# Fitting a Nanobody to a Greasy, Acidic Face of an NTF2-Family Protein

The target is a nuclear transport factor 2 family protein from an Armatimonadota bacterium; the sequence used may be a single domain of it.

The patch of interest poses a mixed chemical problem. Its strands offer oily side chains, among them Met81, Met83, Met92 and Phe94, with Phe54 nearby on a helix. Scattered around them are acidic residues, Glu35, Glu39, Glu57 and Glu96, and a run of small polar ones such as Thr84, Thr85 and Thr88. A binder has to cover the grease without leaving the charges and hydroxyl groups unanswered. How should it divide that work among its loops?

Target sequence: MTTQEIAVTLVELCRAGKLDEAYPTLFADNAVHIEGTGEVTTGLSAILANAEAFDAETAVSDVTVQGPFVHGDQFALHYAMTMTTKATGASMPFAEVALYEVSNGKIVSEKFLYGVG

The binder is a nanobody, a single antibody domain that meets its target mainly through three variable loops, CDR1, CDR2 and CDR3. Its residues are numbered sequentially along the chain, not by an antibody scheme.

Starting nanobody: EVQLVESGGGLVQPGGSLRLSCAASGRTFGLLESGWFRQAPGKGRELVASINAAGTSTYYPDSVEGRFTISRDNAKRMVYLQMNSLRAEDTAVYYCAALQILSIGNSRRYWGQGTQVTVSS

In silico complex, binder last:
Amino acid sequence: MTTQEIAVTLVELCRAGKLDEAYPTLFADNAVHIEGTGEVTTGLSAILANAEAFDAETAVSDVTVQGPFVHGDQFALHYAMTMTTKATGASMPFAEVALYEVSNGKIVSEKFLYGVG
Amino acid sequence: EVQLVESGGGLVQPGGSLRLSCAASGRTFGLLESGWFRQAPGKGRELVASINAAGTSTYYPDSVEGRFTISRDNAKRMVYLQMNSLRAEDTAVYYCAALQILSIGNSRRYWGQGTQVTVSS
């Protein structure tokens, strides 16, 4: 898949609420996840484990995705959503930019940019 | 990373009051959803109060509602738990906690070391 095909497919899956299908389909097994804090999670298995732990405590709704913004082997998306703590029902808005790198037809890096406050 | 340190625990008679404090520090500390959990001997850790980052919304389970009040002072990086009308069943180790939402599908929970509260006649 080209970088543009990957980017369009990821947007479609995110808008459909199917991010769990995106990881095994579009990501390399050795992909890295880089937080806005700089912390790195290496490997698709570890990335999926983090997502499962998040989903156990938090529900995501009202997802909007802007993009893709493609340049060469990289692209960016903007996400906006509502996050709800399952135990309390408390909700908050959340938004972030994601930067993706593609190599050999797979996403090898995802980096998230967000502000606090 | 965020570090949390609790204080204010102790021994109190039934019907009495205590105020717990939680000091937050750390290079990556921002305003976080915060809360208090407790763990009685032989039991799991349970939520007793939470407060959003702005301090405008709180939550309490039925077991403590009306008796416990969570508050925060973001300028001082402090979270407080005022516990009134204490009962023997409130005896537990109380933990300050904070939840950092990082990115979609990733979060981190921080815990303090705990402070003992004992309600005994």

Structures and outcomes alike are computed, not measured: each verdict on binding is a prediction that rests on scoring a modelled interface. The starting nanobody is the first template, and its model does not place it on the target with any confidence. Each candidate below is compared with the template of the moment and replaces it only by scoring above it.

## A54I

This substitution exchanges a small alanine in CDR2 for the larger, oilier isoleucine. The candidate scores level with the template. Neither model gives a trustworthy placement, so there are no contacts at position 54 to compare, and the result has no structural explanation. The template keeps Ala54.

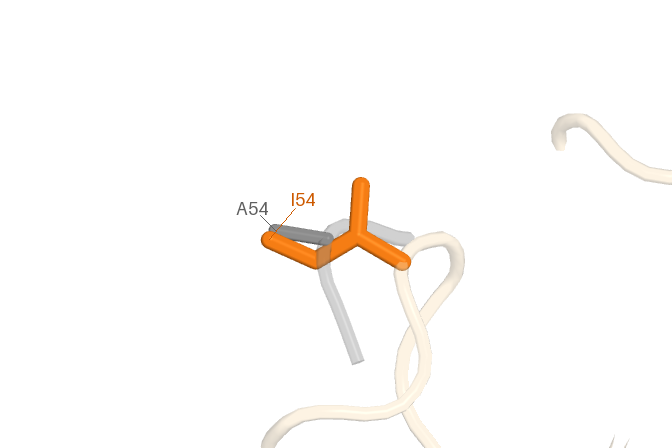
A54I in CDR2, with the old side chain in gray and the new one in orange; target residues would be blue, but none is close enough to be drawn. In every panel, a dashed line is a polar contact in that particular model; some don't hold up in repeat predictions, and the text doesn't count them.

## R108F

Here a positively charged arginine in CDR3 becomes an uncharged, aromatic phenylalanine. The candidate scores below the template. Again neither model offers dependable contacts. One possible reason is the lost charge, since this face of the target carries several glutamates that a positive side chain could answer. Arg108 stays in the template.

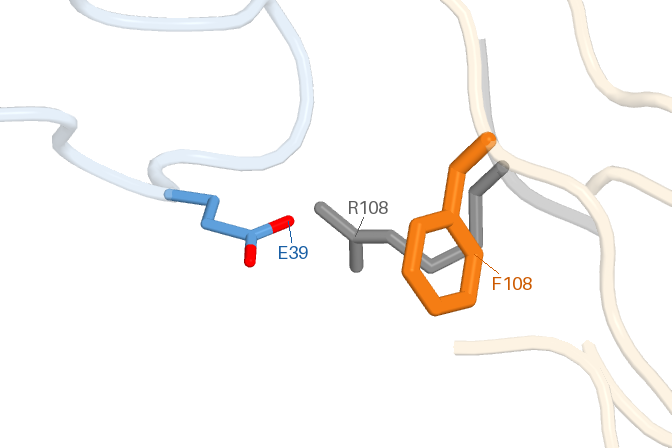
R108F in CDR3, shown with the target's Glu39.

## G30H

Glycine 30, in CDR1, has no side chain; the substitution gives it the bulky, polar ring of histidine. The candidate comes out level with the template. With no reliable pose before or after, the model cannot say whether the new ring meets the target at all. Gly30 remains.

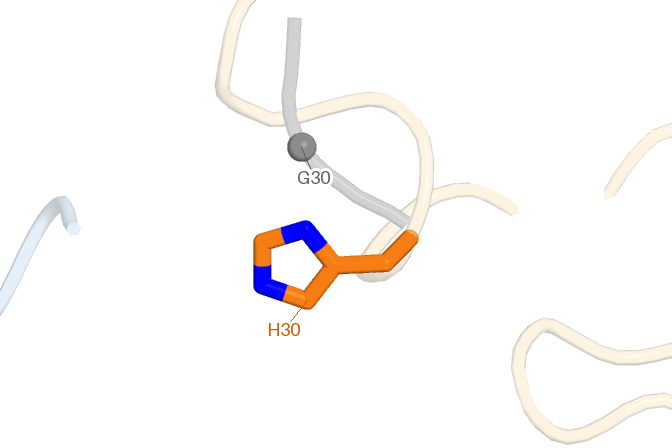
G30H in CDR1, with the old binder laid onto the new pose; no target residue is close enough to be drawn.

## S107P

In CDR3, the small polar serine at 107 becomes proline, whose side chain closes back onto its own backbone. The candidate scores below the template. No contacts can be trusted in either model, but proline's rigidity may keep the loop from taking a shape it needs. The template is unchanged and still identical to the starting nanobody.

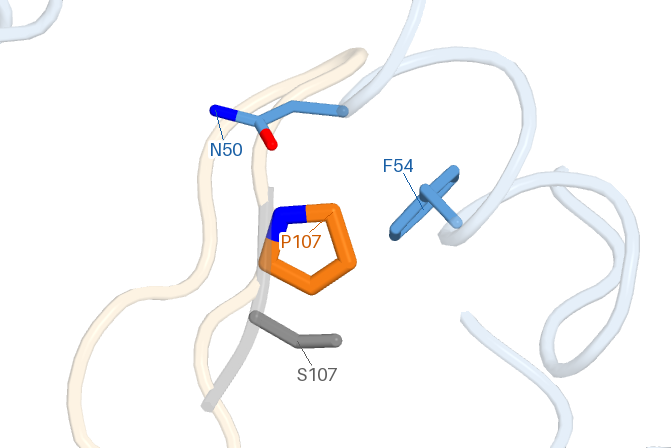
S107P in CDR3, shown with the target's Asn50 and Phe54.

## L32I/R109K

Two substitutions arrive together: leucine to isoleucine at 32 in CDR1, and arginine to lysine at 109 in CDR3. The candidate scores above the template. It also gains a pose that can be read. Ile32 lies against the target's Thr85 and Met92, while Lys109 forms a salt bridge with Glu57.

Both changes are conservative: the first keeps an oily side chain, the second a positive charge. Because they were made as a pair, neither can be given the credit. Ile32 and Lys109 are both carried forward.

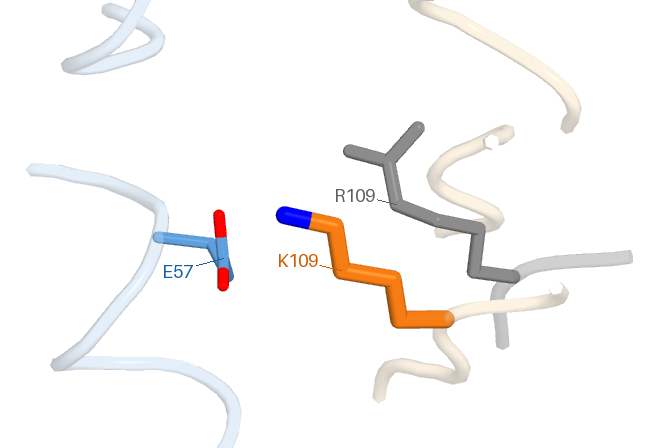
R109K in CDR3, shown with the target's Glu57.

## E33L/L102W

This pair replaces the acidic Glu33 of CDR1 with leucine and Leu102 of CDR3 with the much larger tryptophan. The candidate scores far below the template. In the template, Glu33 hydrogen-bonds to the target's Thr85 and Thr88 and rests against both. Leu102 touches Glu35, and its backbone hydrogen-bonds to Tyr114.

In the candidate, the confident pose is gone. Leucine's side chain cannot hydrogen-bond to the threonines, which may be part of the trouble, but tryptophan's bulk could matter as much, and the pair does not separate them. Glu33 and Leu102 stay.

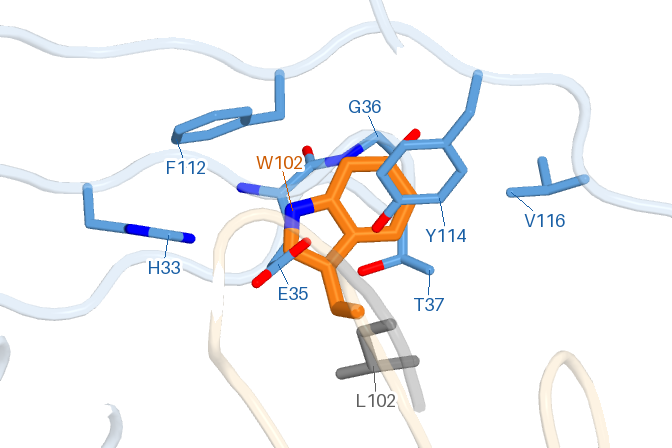
L102W in CDR3, with the variant laid onto the earlier design's pose and the target's Glu35, Phe112 and Tyr114 among the residues drawn.

## S50H

Serine 50 in CDR2 is small and polar; histidine is polar too, but considerably larger. The candidate scores below the template. Ser50 only grazes the target's Ala87 and Thr88, whereas His50 makes fuller contact with Thr88.

That local gain comes with shifts elsewhere. Phe29 leaves Tyr114 and Gly115 for Thr37, and Ile32 loses Met92, although Leu31 and Ile101 both pick up Phe94. Perhaps the larger ring fits only if the binder resettles less favorably. Ser50 is retained.

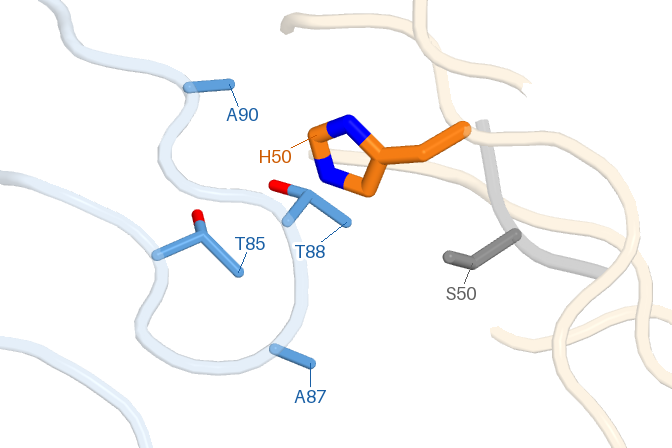
S50H in CDR2, shown with the target's Thr85, Ala87, Thr88 and Ala90.

## G105Q

The substitution puts a long, polar glutamine side chain on Gly105, in CDR3. The candidate scores below the template. Gly105 had joined the target's Ala51 through a hydrogen bond between the two backbones, and the candidate has no dependable pose in which that link survives. The likeliest reason is size: a side chain now needs room where there was none before. Gly105 stays.

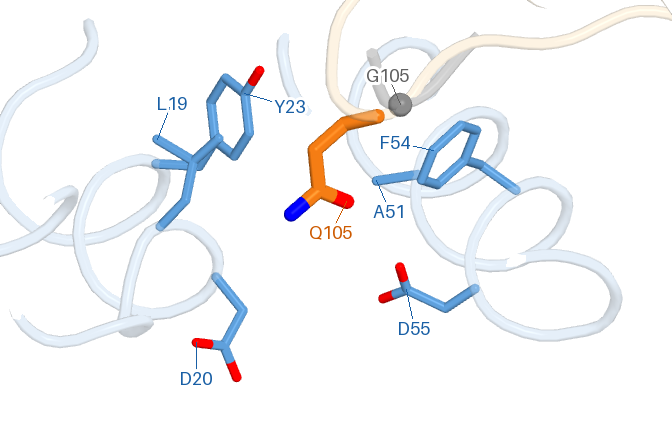
G105Q in CDR3, with the target's Leu19, Ala51 and Phe54 among the residues drawn.

## L99Y

At position 99 in CDR3, purely oily leucine gives way to tyrosine, which adds an aromatic ring and a hydroxyl group. The candidate scores above the template. Leu99 had leaned on the target's Glu57. Tyr99 instead hydrogen-bonds to Thr58 and rests against Thr85.

Around it, Ile32 gains Met83, Ala90 and Ser91, while Glu33 gives up its contacts with Thr85 and Ser107 leaves Phe54. A plausible reason for the improvement is that a polar group suits these polar neighbors better than leucine does. Tyr99 joins the template.

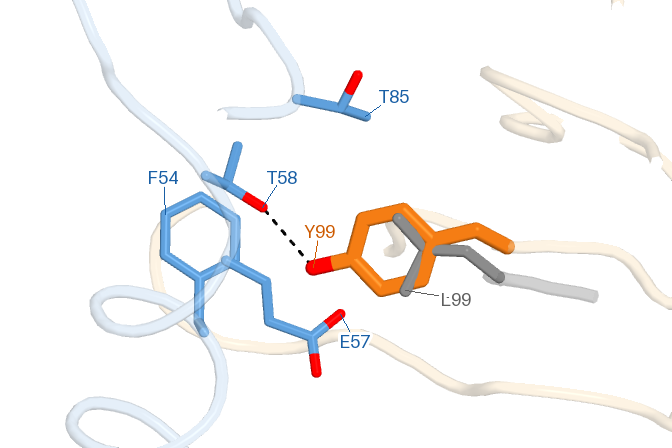
L99Y in CDR3, shown with the target's Phe54, Glu57, Thr58 and Thr85.

## R27G

This substitution strips position 27, in CDR1, of its long, charged arginine side chain and leaves glycine. The candidate scores far below the template. Arg27 had rested against the target's Thr37, and the candidate has no reliable pose. Glycine has no side chain with which to keep that contact. Still, one lost contact seems a thin explanation for so large a drop, and the model shows nothing more. Arg27 stays.

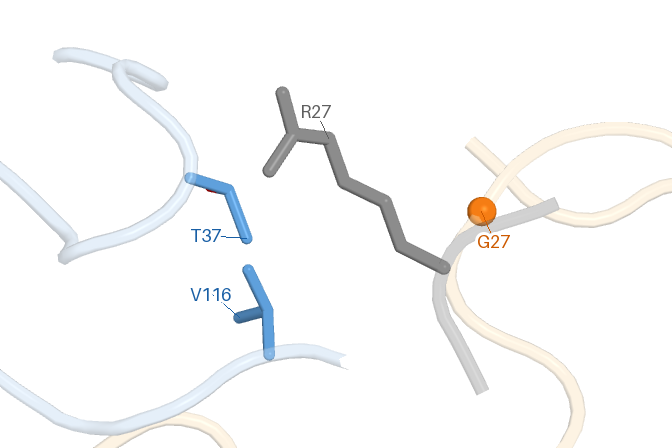
R27G in CDR1, shown with the target's Thr37 and Val116.

## Q100F

Polar glutamine 100, in CDR3, becomes oily, aromatic phenylalanine. The candidate scores above the template. Yet neither side chain keeps a steady contact with the target.

The differences lie elsewhere: Phe29 gains Phe94, Ile32 gains Thr84 and Glu33 gains Thr85, while Ile32 loses Ser91, and Leu102 and Asn106 both lose Glu35. These gains and losses roughly offset each other, so the contacts do not explain the result. Phe100 is carried forward.

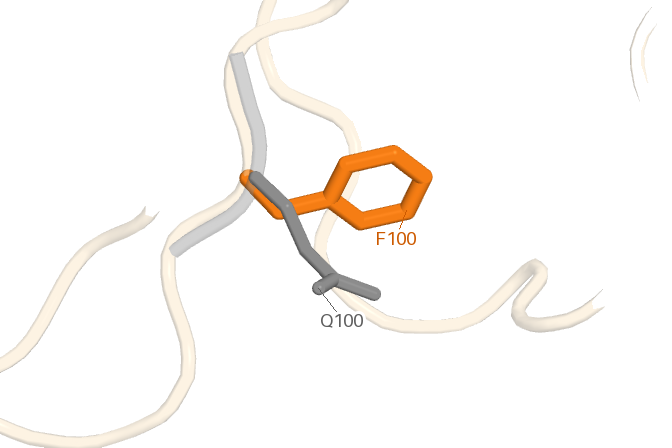
Q100F in CDR3; no target residue is close enough to be drawn.

## I101L

Isoleucine 101, in CDR3, becomes leucine, a side chain with the same atoms and the same oily character but a different branching point. The candidate scores far below the template. Ile101 sits among the target's Phe54, Met83, Met92 and Phe94, the greasiest part of the site, and the candidate loses its trustworthy pose. As size and polarity hardly differ, the inference is that shape matters in this pocket. Ile101 remains.

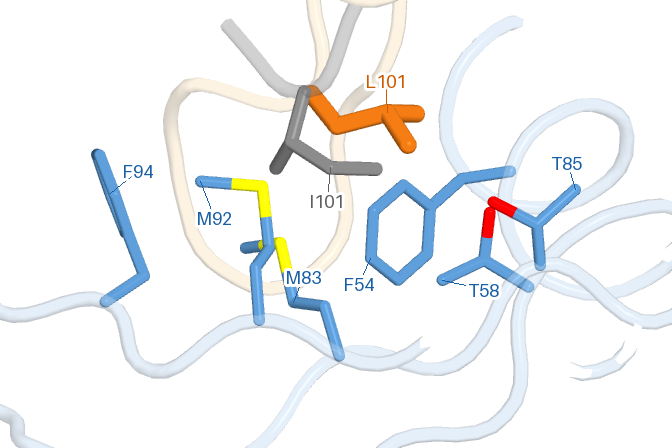
I101L in CDR3, with the target's Phe54, Met83, Met92 and Phe94 among the residues drawn.

## Y59L

In CDR2, Tyr59 is replaced by leucine, which removes both the aromatic ring and the hydroxyl group. The candidate scores far below the template. Tyr59 had lain against the target's Thr88; no confident placement remains in the candidate. Leucine is smaller and may not cover the threonine as well, though a single contact hardly accounts for the size of the fall. Tyr59 is kept.

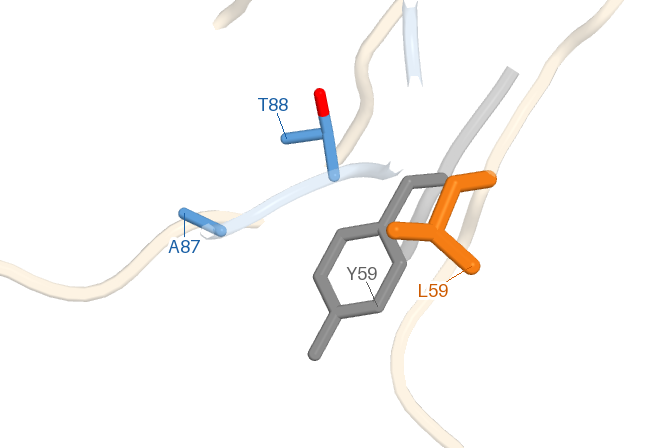
Y59L in CDR2, shown with the target's Ala87 and Thr88.

## Y99K

Position 99 changes again, this time from tyrosine to positively charged lysine. The candidate is on a par with the template. Tyr99 hydrogen-bonds to the target's Thr58 and touches Thr85. Lys99 keeps the bond to Thr58, adds one to Thr85 and forms a salt bridge with Glu57.

Meanwhile Lys109 loses its own salt bridge with Glu57, and Ile32 loses Thr85. Phe29 gains Val116, Glu33 a hydrogen bond to Thr85, and Leu102 a contact with Glu35. One positive charge seems to have taken over another's partner, which would leave little net gain. Tyr99 stays.

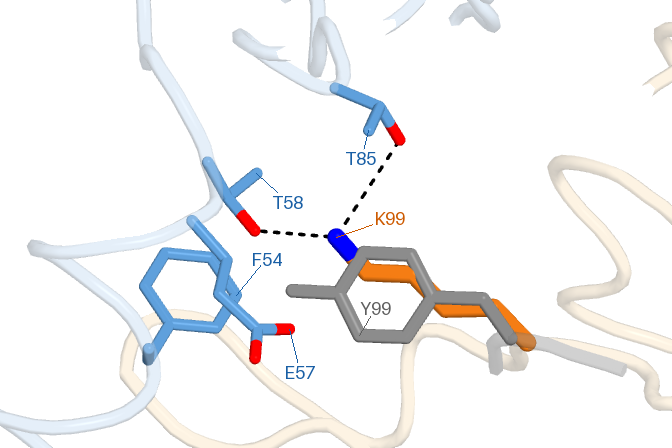
Y99K in CDR3, shown with the target's Phe54, Glu57, Thr58 and Thr85.

## I32L

This substitution returns position 32, in CDR1, to the leucine of the starting nanobody. The candidate scores far below the template. Ile32 touches the target's Met83, Thr84, Thr85, Ala90 and Met92, and the candidate offers no dependable pose to replace those contacts.

The two side chains match in size and oiliness, so shape is again the likely difference. Here the change stands alone, which the earlier L32I/R109K pair did not allow. Ile32 remains.

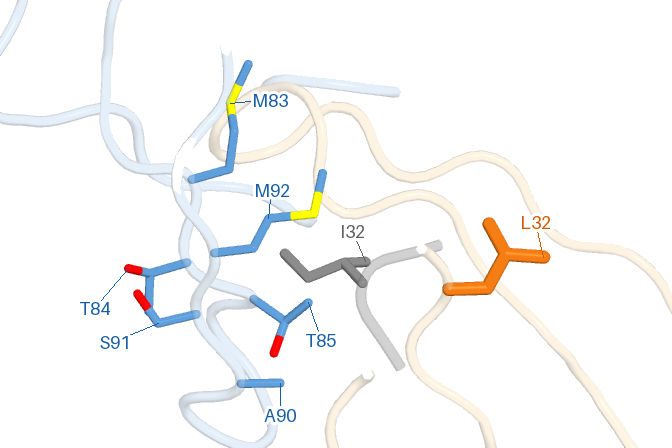
I32L in CDR1, with the variant laid onto the earlier design's pose and the target's Met83, Thr85, Ala90 and Met92 among the residues drawn.

## K109R

Lysine 109, in CDR3, goes back to the starting nanobody's arginine. The candidate scores above the template. Both side chains are positively charged, and both form a salt bridge with the target's Glu57, so the listed contacts do not explain the improvement. Arginine's larger charged group may simply serve better here. Arg109 is carried forward, which undoes half of the earlier pair and leaves Ile32 in place.

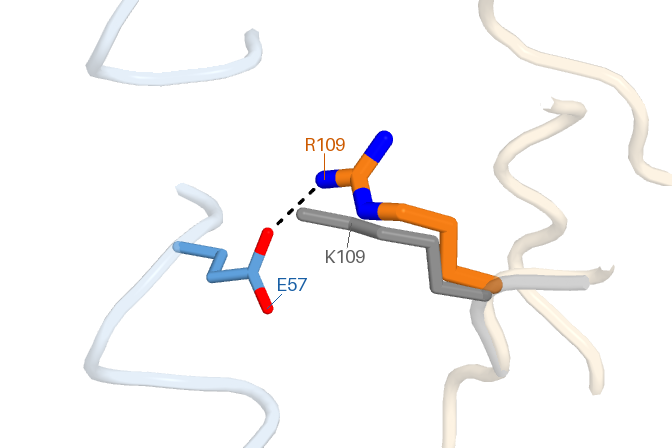
K109R in CDR3, shown with the target's Glu57.

## F29L/Y99K

Two substitutions come together: aromatic Phe29 in CDR1 becomes leucine, and Tyr99 in CDR3 again becomes lysine. The candidate scores much the same as the template. Phe29 touches the target's Phe94, Tyr114 and Gly115; Leu29 shifts to Gly115, Val116 and Gly117 and gains a backbone-to-backbone hydrogen bond with Val116. Lys99 adds a salt bridge with Glu57 and a hydrogen bond to Thr85, while keeping its bond to Thr58.

Against this, Ile101 loses Phe54 and Gly105 loses its backbone link to Ala51. New contacts and lost ones may cancel out, but the pair cannot show what either change does alone. Phe29 and Tyr99 stay.

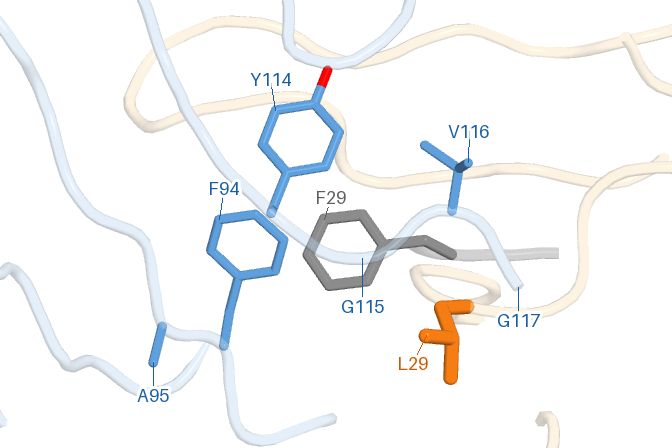
F29L in CDR1, with the target's Phe94, Tyr114, Gly115 and Val116 among the residues drawn.

## The final design

The overall best is the template that carries Ile32, Tyr99 and Phe100, with Arg109 as it was at the start. It scores far above the starting nanobody, and its predicted interface is confident.

Final nanobody: EVQLVESGGGLVQPGGSLRLSCAASGRTFGLIESGWFRQAPGKGRELVASINAAGTSTYYPDSVEGRFTISRDNAKRMVYLQMNSLRAEDTAVYYCAAYFILSIGNSRRYWGQGTQVTVSS

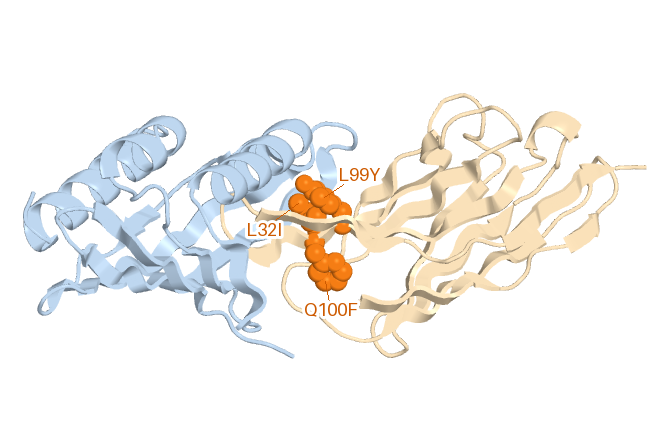
The whole final complex, with the target in pale blue, the binder in pale orange and the side chains that differ from the start as orange spheres.

## What this target wants from a binder

The predictions favor an oily core of precise shape. Binder residues Ile32 and Ile101 cover the target's Met83, Met92 and neighboring residues, and leucine scores far lower at either position. Ile104 extends this core over Tyr79 and Met81, though no substitution tests it.

Around the core, the predictions favor side chains that answer charge and polarity. Position 109 wants a positive charge facing Glu57, with arginine preferred to lysine in the later template. Arg108 pairs with Glu39 in the final model, in keeping with the lower score of phenylalanine there. At 99, tyrosine improves on leucine, and lysine does about as well as tyrosine; both can hydrogen-bond to Thr58. Glu33 bonds to Thr88 and looks worth keeping, but its only test was paired with L102W. Ser103 and Asn106 hydrogen-bond to Glu35 and remain untested.

At the edges, Arg27 and Tyr59 are favored strongly over glycine and leucine, more strongly than their few contacts explain. Phe100 is favored over glutamine without touching the target steadily. Phe29 is less clear-cut, since leucine was tried only alongside Y99K, with no net change.

The predictions advise against bulk at Gly105, where glutamine scores lower, and against histidine at Ser50 or proline at Ser107. Positions 30 and 54 seem more tolerant, but they were tested only before there was a reliable pose. The broader lesson is to match the shape of the oily pocket first, then give each nearby charge or hydroxyl group a suitable partner.